The target is peptidyl-tRNA hydrolase.

Target sequence (residues cited without a prefix): MKQVIAARTDIGMGQGKLAAQVAHASLKAYEHTDDRAQRQWKQQGQKKVVVKASGERELYQIAEEAKAKGLPSGLIEDAGHTQLEPGTPTAVAVGPAADADVDEITGDLPLF

Starting antibody Fv (heavy chain H: and light chain L:, each numbered sequentially): VH: QVQLVQSGAEVKKPGSSVKVSCKASGYTFTDYIINWVRQAPGQGLEYLGIIFILRGRTNYNEKFKGRVTITADKSTSTAYMELSSLRSEDTAVYYCARVRLLDEDDEEGKEVWGQGTMVTVSS VL: DVVMTQSPLSLPVTLGQPASISCRSSQSLLDKDGNTLLYWFQQRPGQSPRRLIYQVSNRDSGVPDRFSGSGSGTDFTLKISRVEAEDVGVYYCMQDSQLPKTFGQGTKLEIK

Folding the sequences together gives this model.
């Protein structure tokens, strides 16, 4: 089992903000995961992979693809006031779920 | 102005295939998704599947048992729905619809439907 | 699949009078984020469907304020405060909280 987190690269997030947005997305997707899958993923070491997304449109499409496939997901918006509009998406997590299922959505995205 | 224009009506024999086109204009084709829905005469609406244009990904209603294939041509801004092994119960109007990923009431987020394509399957 | 049940299926109404259409889902449409993805569509005679209401109660752009949606959980209502001649058609509820997307049978609104 794994979880993959796509974080956008077009807005120049600082290293700390990026890390926080990835963490928020990971937790939100986990909270949408059923209890059995949560326990299994934790027992296996909570494998996470961070990948690049090109922009907000790609984040939205990834979230919708996960929904259409019945996979847990978590889309995160920037809560702080920056150069971005309030509610601007920054990251989306898919899973935890079976590696093959998550790869169908995120397997073509470049590693961070 | 956002517009979806579908191909014309078709009459088909059982066991054949049909491919309906949906030409999009007035927006950036790759930024949105296209749903396909059908309506048998005098009946309600039935979801067929979806294509995520930017990523080229599809998801289908399992009810159609792999008979449906949805594709897109980015160079012509055109989506396609192909239904194979046609049966008389596949007689319906087939619609494409542009759908926004986040629900909003602004004009750029507006859900827009094609005019529909009547497909008649008869012996 | 989530079954969407509309009532009534035929709704004759006098011009200028209110109309009310009920939609019930076989399962709760409340998701883990607190969203309820319940939609209302209008299909005028000979026309394509048009979305009127998204997420229970939000009117789409250009939809007259005489249309309103309400409800929660499994029970939802579309109301028209004063029916006009242009309101003739079939009204559908649709859910997108559970896979696959499913529609109600439709309610045919006619002028007496």
């Amino acid at each position: 089992m794994k979880q993959v987190i796509a974080a956008r690269t077009d807005i120049g997030m600082g290293q700390g903000k990026l890390a926080a947005q990835v963490a928020h997305a990971s937790l939100k997707a986990y909270e949408h995961t059923d209890d059995r899958a949560q326990r299994q993923w934790k027992q296996q070491g909570q494998k996470k992979v961070v990948v690049k997304a090109s922009g907000e449109r790609e984040l939205y499409q990834i979230a919708e693809e996960a929904k259409a496939k019945g996979l847990p997901s978590g889309l995160i918006e920037d809560a702080g006031h920056t150069q971005l509009e309030p509610g601007t998406p920054t990251a989306v997590a898919v899973g935890p779920a079976a590696d093959a299922d998550v790869d169908e959505i995120t397997g073509d995205l470049p590693l961070f | 102005q956002v517009q979806l224009v579908q191909s014309g009506a078709e009459v088909k024999k059982p066991g054949s295939s049909v491919k309906v086109s949906c030409k999009a204009s007035g927006y950036t084709f790759t930024d949105y998704i296209i749903n396909w829905v059908r309506q048998a005469p005098g009946q309600g609406l039935e979801y067929l599947g979806i294509i995520f244009i930017l990523r080229g990904r599809t998801n289908y209603n399992e009810k159609f048992k792999g008979r449906v294939t949805i594709t897109a041509d980015k160079s012509t801004s055109t989506a396609y729905m192909e239904l194979s092994s046609l049966r008389s119960e596949d007689t319906a109007v087939y619609y494409c619809a542009r759908v926004r990923l986040l629900d909003e009431d602004d004009e750029e987020g507006k859900e827009v439907w094609g005019q529909g394509t009547m497909v008649t399957v008869s012996s | 699949d989530v079954v969407m049940t509309q009532s009534p299926l035929s709704l004759p109404v006098t011009l200028g009078q209110p109309a009310s259409i009920s939609c019930r889902s076989s399962q709760s449409l409340l998701d883990k984020d607190g969203n309820t993805l319940l939609y209302w569509f209008q299909q005028r005679p000979g026309q394509s469907p048009r979305r009127l209401i998204y997420q229970v109660s939000n009117r789409d752009s250009g939809v007259p304020d005489r249309f309103s949606g309400s409800g929660s959980g499994t029970d939802f209502t579309l109301k028209i405060s004063r029916v006009e001649a242009e309101d003739v058609g079939v009204y559908y509820c649709m859910q997108d909280s559970q896979l696959p997307k499913t529609f109600g049978q439709g309610t045919k609104l006619e002028i007496k």

All structures and binding changes below are computed predictions, not measurements.

The first mutant, H:L101V, shortens a CDR-H3 leucine that rests against Tyr60, Gln61 and Glu64 on a target helix. The complex is predicted to form about as readily, and the starting design remains the reference, the best variant so far. Valine keeps Tyr60 and Glu64, suggesting that the Gln61 contact is dispensable here.

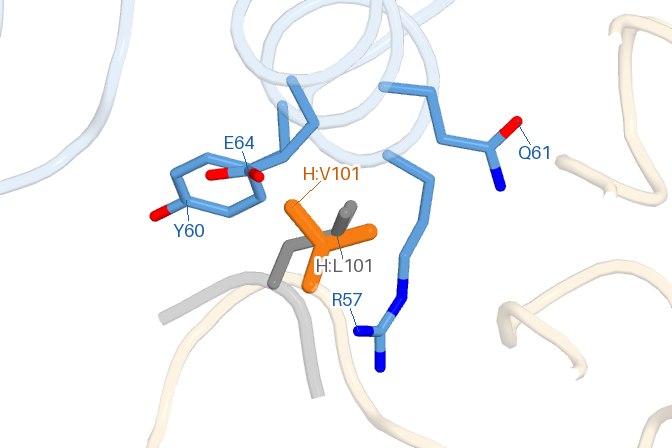
H:L101V near Tyr60, Gln61 and Glu64, with the old side chain gray, the new one orange and target residues blue. Here and below, any dashes link polar atoms that lie close in one sampled model; only those that persist from model to model count as bonds in the text.

H:I53E/N59K adds charges to CDR-H2, where H:Ile53 grazes Gln61 and H:Asn59 lies against Ala68 and hydrogen-bonds to its backbone. Relative to the reference, this mutant is predicted to bind worse. It cannot be placed reliably on the target, so contacts do not explain the loss.

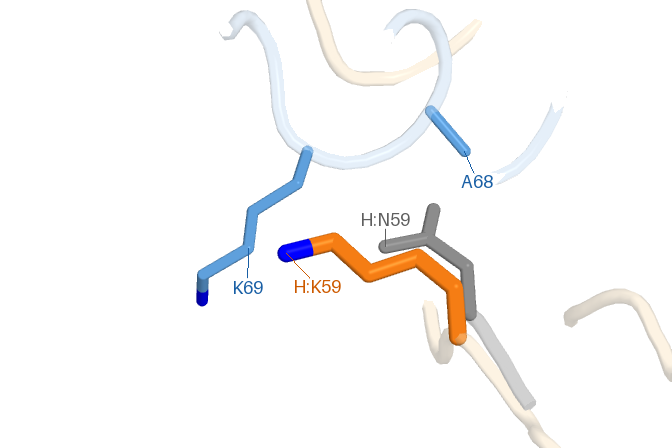
H:N59K beside Ala68 and Lys69.

L:L99S replaces a CDR-L3 leucine that contacts Ala68. Modeling suggests a gain in affinity, and the mutant becomes the reference. Serine keeps that contact and hydrogen-bonds to the Ala68 backbone, while H:Ile33 settles against Glu64. Either addition may help in this background.

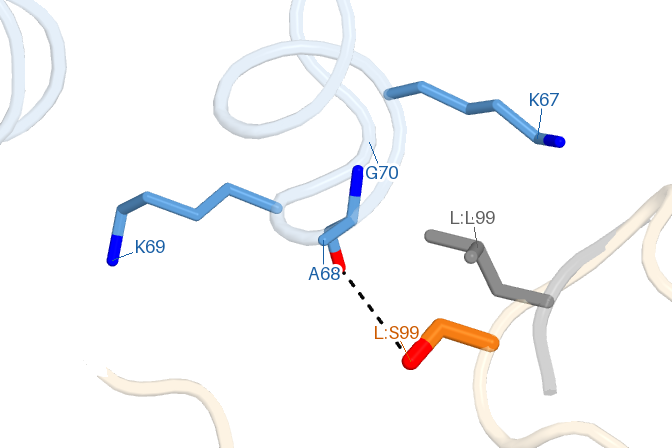
L:L99S with Lys67, Ala68, Lys69 and Gly70.

H:I33L/L54I exchanges isomers at H:Ile33 in CDR-H1, which contacts Glu64, and H:Leu54 in CDR-H2, which spans Arg57, Glu58 and Gln61. The expected result is a large loss of affinity. H:Leu33 only brushes Gln61, H:Ile54 misses Glu58, and the H:Thr30 backbone loses its hydrogen bond to Gln61. Altered branching may spoil the fit to the helix, although this pair does not separate the two effects.

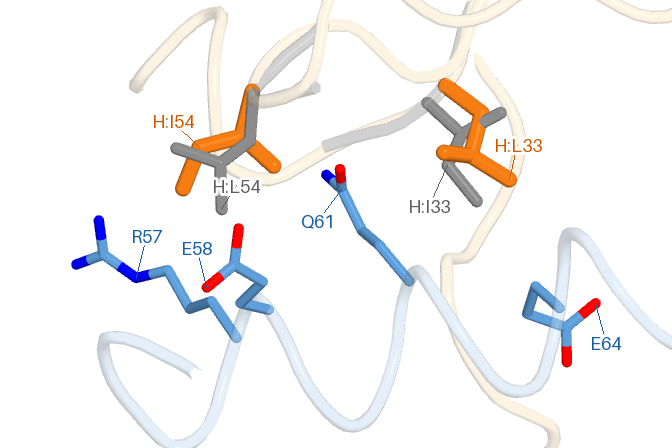
H:I33L/L54I facing Arg57, Glu58, Gln61 and Glu64.

H:D31K/R57Y changes H:Asp31 in CDR-H1, which forms a salt bridge with the target's Arg57, and H:Arg57 in CDR-H2, which pairs with Glu65 and Asp108 and bonds to the Glu104 and Ile105 backbone. The variant is predicted to bind worse. H:Lys31 makes a backbone hydrogen bond to Arg57 but brings a like charge close, and H:Tyr57 merely lies against Glu65 and Glu104. Lost charge pairing at either site is a plausible cause.

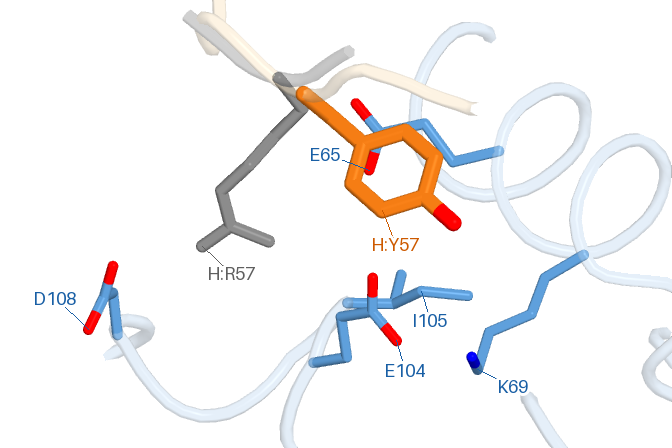
H:R57Y among Glu65, Glu104, Ile105 and Asp108.

H:R57K/L:S97I spans both chains, with H:R57K altering that same CDR-H2 arginine and L:S97I replacing a CDR-L3 serine that has no stable target contact. The modeled complex forms more readily, and both mutations enter the reference. H:Lys57 retains Glu65 packing, the Glu104 backbone bond and the Asp108 salt bridge, while L:Ile97 finds no lasting partner. Nearby, H:Arg55 gains packing against Glu58. Lysine appears sufficient for this acidic patch, but neither mutation can be credited alone.

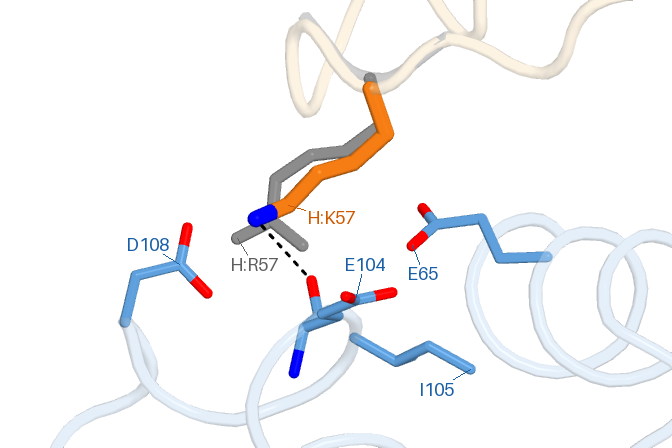
H:R57K with Glu65, Glu104, Ile105 and Asp108.

L:D33L replaces a CDR-L1 aspartate in marginal contact with Lys28 and His32. Binding is predicted to be weaker than in the reference. Leucine rests on His32, which may not compensate for losing a negative charge near Lys28.

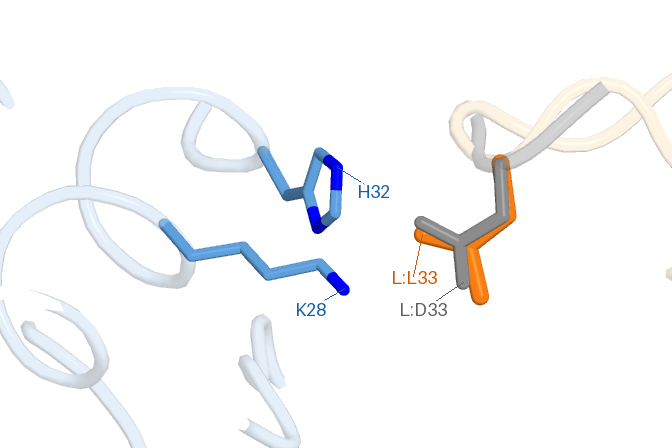
L:D33L near Lys28 and His32.

H:R55M changes a CDR-H2 arginine that forms salt bridges with Glu58, Glu65 and Asp108, contacts Ile62 and hydrogen-bonds to the Ile105 backbone. Modeling suggests that the binder loses affinity. Methionine still lies against Glu58 and Ile62 but makes none of those polar interactions, which probably accounts for the decline.

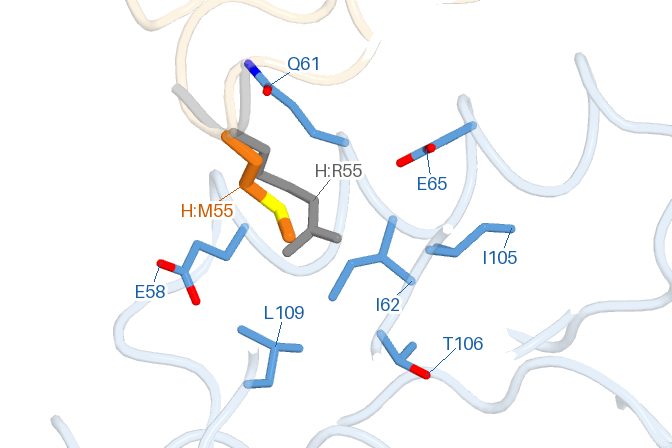
H:R55M among Glu58, Ile62, Glu65 and Ile105.

L:L37Y enlarges a CDR-L1 residue that just reaches Lys67. The prediction is no real difference in affinity, and the reference is kept. Tyrosine contacts Lys67 more fully and H:Phe52 reaches Ala68, but the extra packing appears to add little.

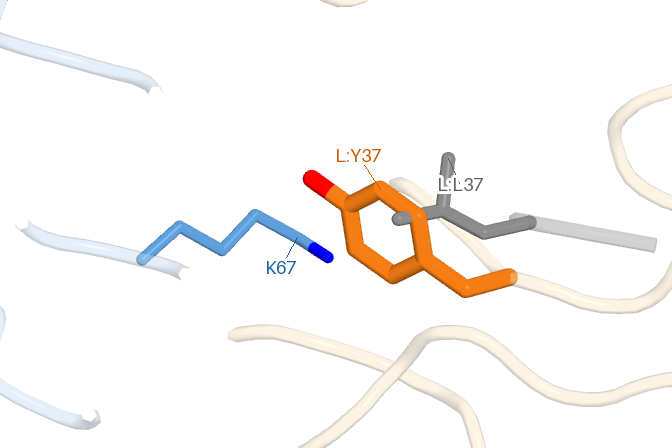
L:L37Y beside Lys67.

H:R55Y puts an aromatic ring in place of the arginine paired with Glu58, Glu65 and Asp108. This variant is expected to bind far worse. No reliable binding arrangement emerges, so its contacts are unknown. Like methionine, tyrosine lacks the positive charge, and its rigid ring may also fit poorly.

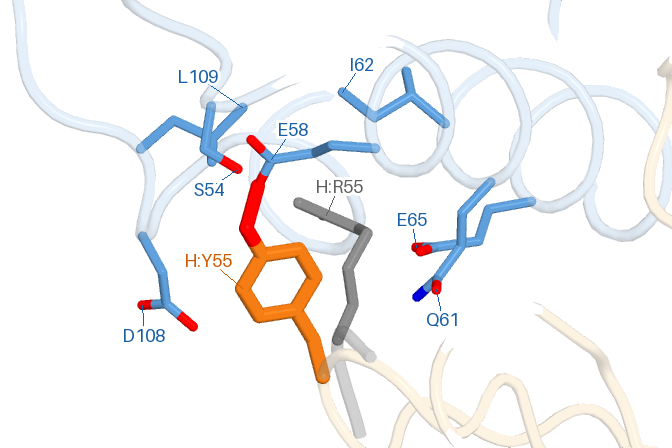
H:R55Y with Glu58, Ile62, Glu65 and Asp108.

H:L54H introduces a polar ring where leucine lies across Arg57, Glu58 and Gln61. The complex is predicted to form less readily. Histidine only skims Ser54, Glu58 and Gln61, and both the H:Thr30 bond to Gln61 and the H:Arg55 packing on Glu58 disappear. Leucine's shape may help seat the neighboring residues.

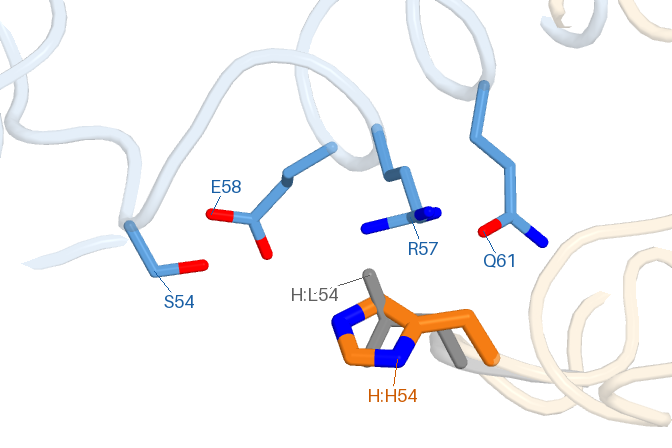
H:L54H facing Ser54, Arg57, Glu58 and Gln61.

H:R100N replaces a CDR-H3 arginine with no persistent target contact in the reference. By comparison, the mutant is predicted to bind better, and it becomes the reference. Asparagine hydrogen-bonds to Arg57, as does the H:Asp31 backbone, and H:Ile33 meets Gln61. H:Arg100 lies near Arg57 in the starting design, so relief of charge repulsion may contribute alongside the new bonds.

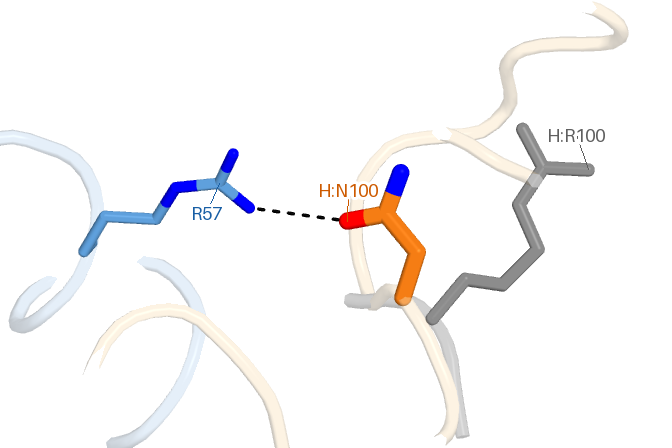
H:R100N beside the target's Arg57.

H:D31H/V99P alters H:Asp31, which contacts Arg57 and bonds to it through the backbone, and H:Val99 in CDR-H3, which has no stable target partner. Modeling suggests that affinity is retained, and the reference stands. H:His31 stays against Arg57 and shifts its backbone bond to Gln61, while H:Pro99 remains unengaged. H:Asn100 loses its Arg57 bond and H:Leu101 leaves Tyr60 and Gln61, so the contacts do not readily explain the neutral result.

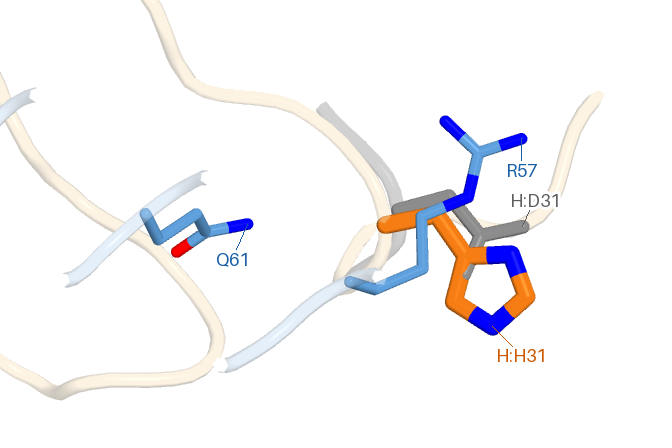
H:D31H near Arg57 and Gln61.

H:L54I, now on its own, changes the leucine that contacts Arg57 and Glu58 in the current reference. The expected result is a loss of affinity. Isoleucine keeps Arg57 and gains packing and a backbone bond at Gln61, but gives up Glu58. Histidine also loosens that contact, suggesting that leucine's reach to Glu58 matters.

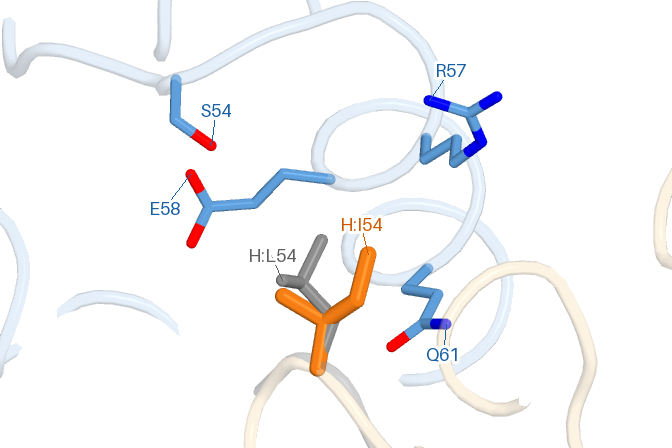
H:L54I with Ser54, Arg57, Glu58 and Gln61.

H:I33W places a large aromatic side chain where isoleucine touches Gln61. The variant is predicted to bind worse. Tryptophan reaches both Gln61 and Glu64, but H:Asp31 loses its backbone bond to Arg57 and H:Leu101 loses Gln61. The added bulk may displace its neighbors.

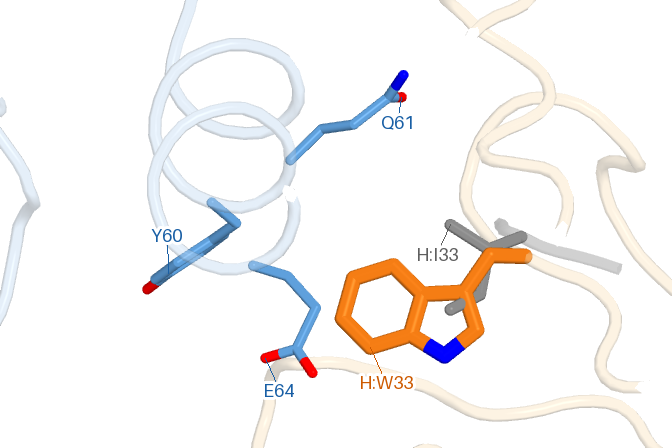
H:I33W facing Tyr60, Gln61 and Glu64.

H:I53T/L:S99F changes H:Ile53, in slight contact with Gln61, and L:Ser99, which now rests on Ala68 without its earlier hydrogen bond. The modeled complex forms more readily, and both mutations are carried forward. H:Thr53 makes a backbone hydrogen bond to Gln61, and L:Phe99 keeps the Ala68 contact. H:Leu54 regains Gln61, while H:Arg55 shifts its packing to Asp108 and Leu109 with its salt bridges intact. A better-seated CDR-H2 may explain the gain, though the mutations are not tested separately.

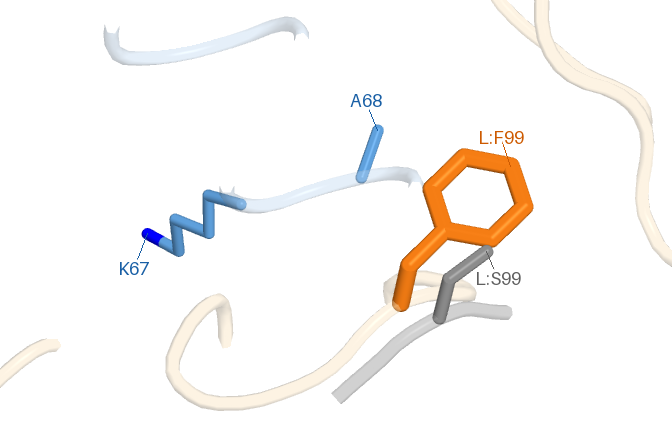
L:S99F beside Lys67 and Ala68.

H:R55L/K57R replaces the arginine paired with Glu58, Glu65 and Asp108, together with the lysine that contacts Glu65, Glu104 and Asp108. Relative to the reference, predicted binding is far worse. H:Leu55 scarcely reaches Glu58 and Gln61, and hydrogen bonds from H:Asp31, H:Thr53 and H:Asn59 are lost. H:Arg57 recovers its original interactions, which apparently cannot make up for the missing charge at H:55.

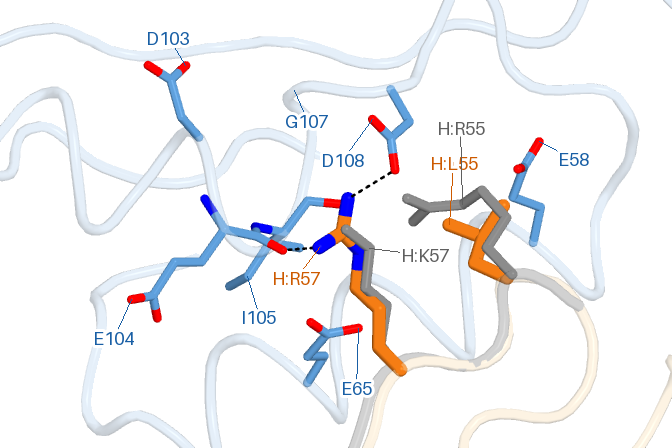
H:R55L/K57R among Glu58, Glu65, Glu104, Ile105 and Asp108.

The best design overall carries H:I53T/R57K/R100N and L:S97I/L99F relative to the start. It is predicted to bind far better than the starting design, and its interface is modeled with confidence.

Final sequence: VH: QVQLVQSGAEVKKPGSSVKVSCKASGYTFTDYIINWVRQAPGQGLEYLGIIFTLRGKTNYNEKFKGRVTITADKSTSTAYMELSSLRSEDTAVYYCARVNLLDEDDEEGKEVWGQGTMVTVSS VL: DVVMTQSPLSLPVTLGQPASISCRSSQSLLDKDGNTLLYWFQQRPGQSPRRLIYQVSNRDSGVPDRFSGSGSGTDFTLKISRVEAEDVGVYYCMQDIQFPKTFGQGTKLEIK

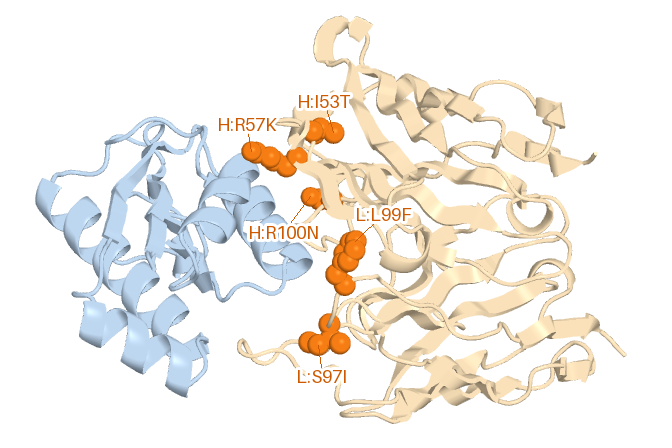
The final complex, with the target pale blue, the binder pale orange and side chains that differ from the start as orange spheres.

The predictions favor a binder that presents positive charge from CDR-H2 to the acidic patch of Glu58, Glu65 and Asp108. H:Arg55 is central, since every mutant lacking it is predicted to fare worse, and H:57 suits a basic residue, lysine in the best design. Near the target's Arg57 the preference changes, with neutral, polar asparagine favored over arginine at H:100.

Along the helix from Arg57 to Ala68, shape appears to matter more than bulk. Leucine is preferred at H:54 and isoleucine at H:33, with H:Phe52, H:Leu101 and H:Leu102 supplying further packing and backbone hydrogen bonds holding Gln61. Valine is tolerated at H:101, and side chains of quite different sizes at L:99 reach Ala68. At the edge, L:Asp33 and L:Asp96 pair with Lys28 and Lys67. The predictions disfavor uncharged replacements for H:Arg55, positive charge near the target's Arg57, isoleucine or histidine at H:54, tryptophan at H:33 and leucine at L:33.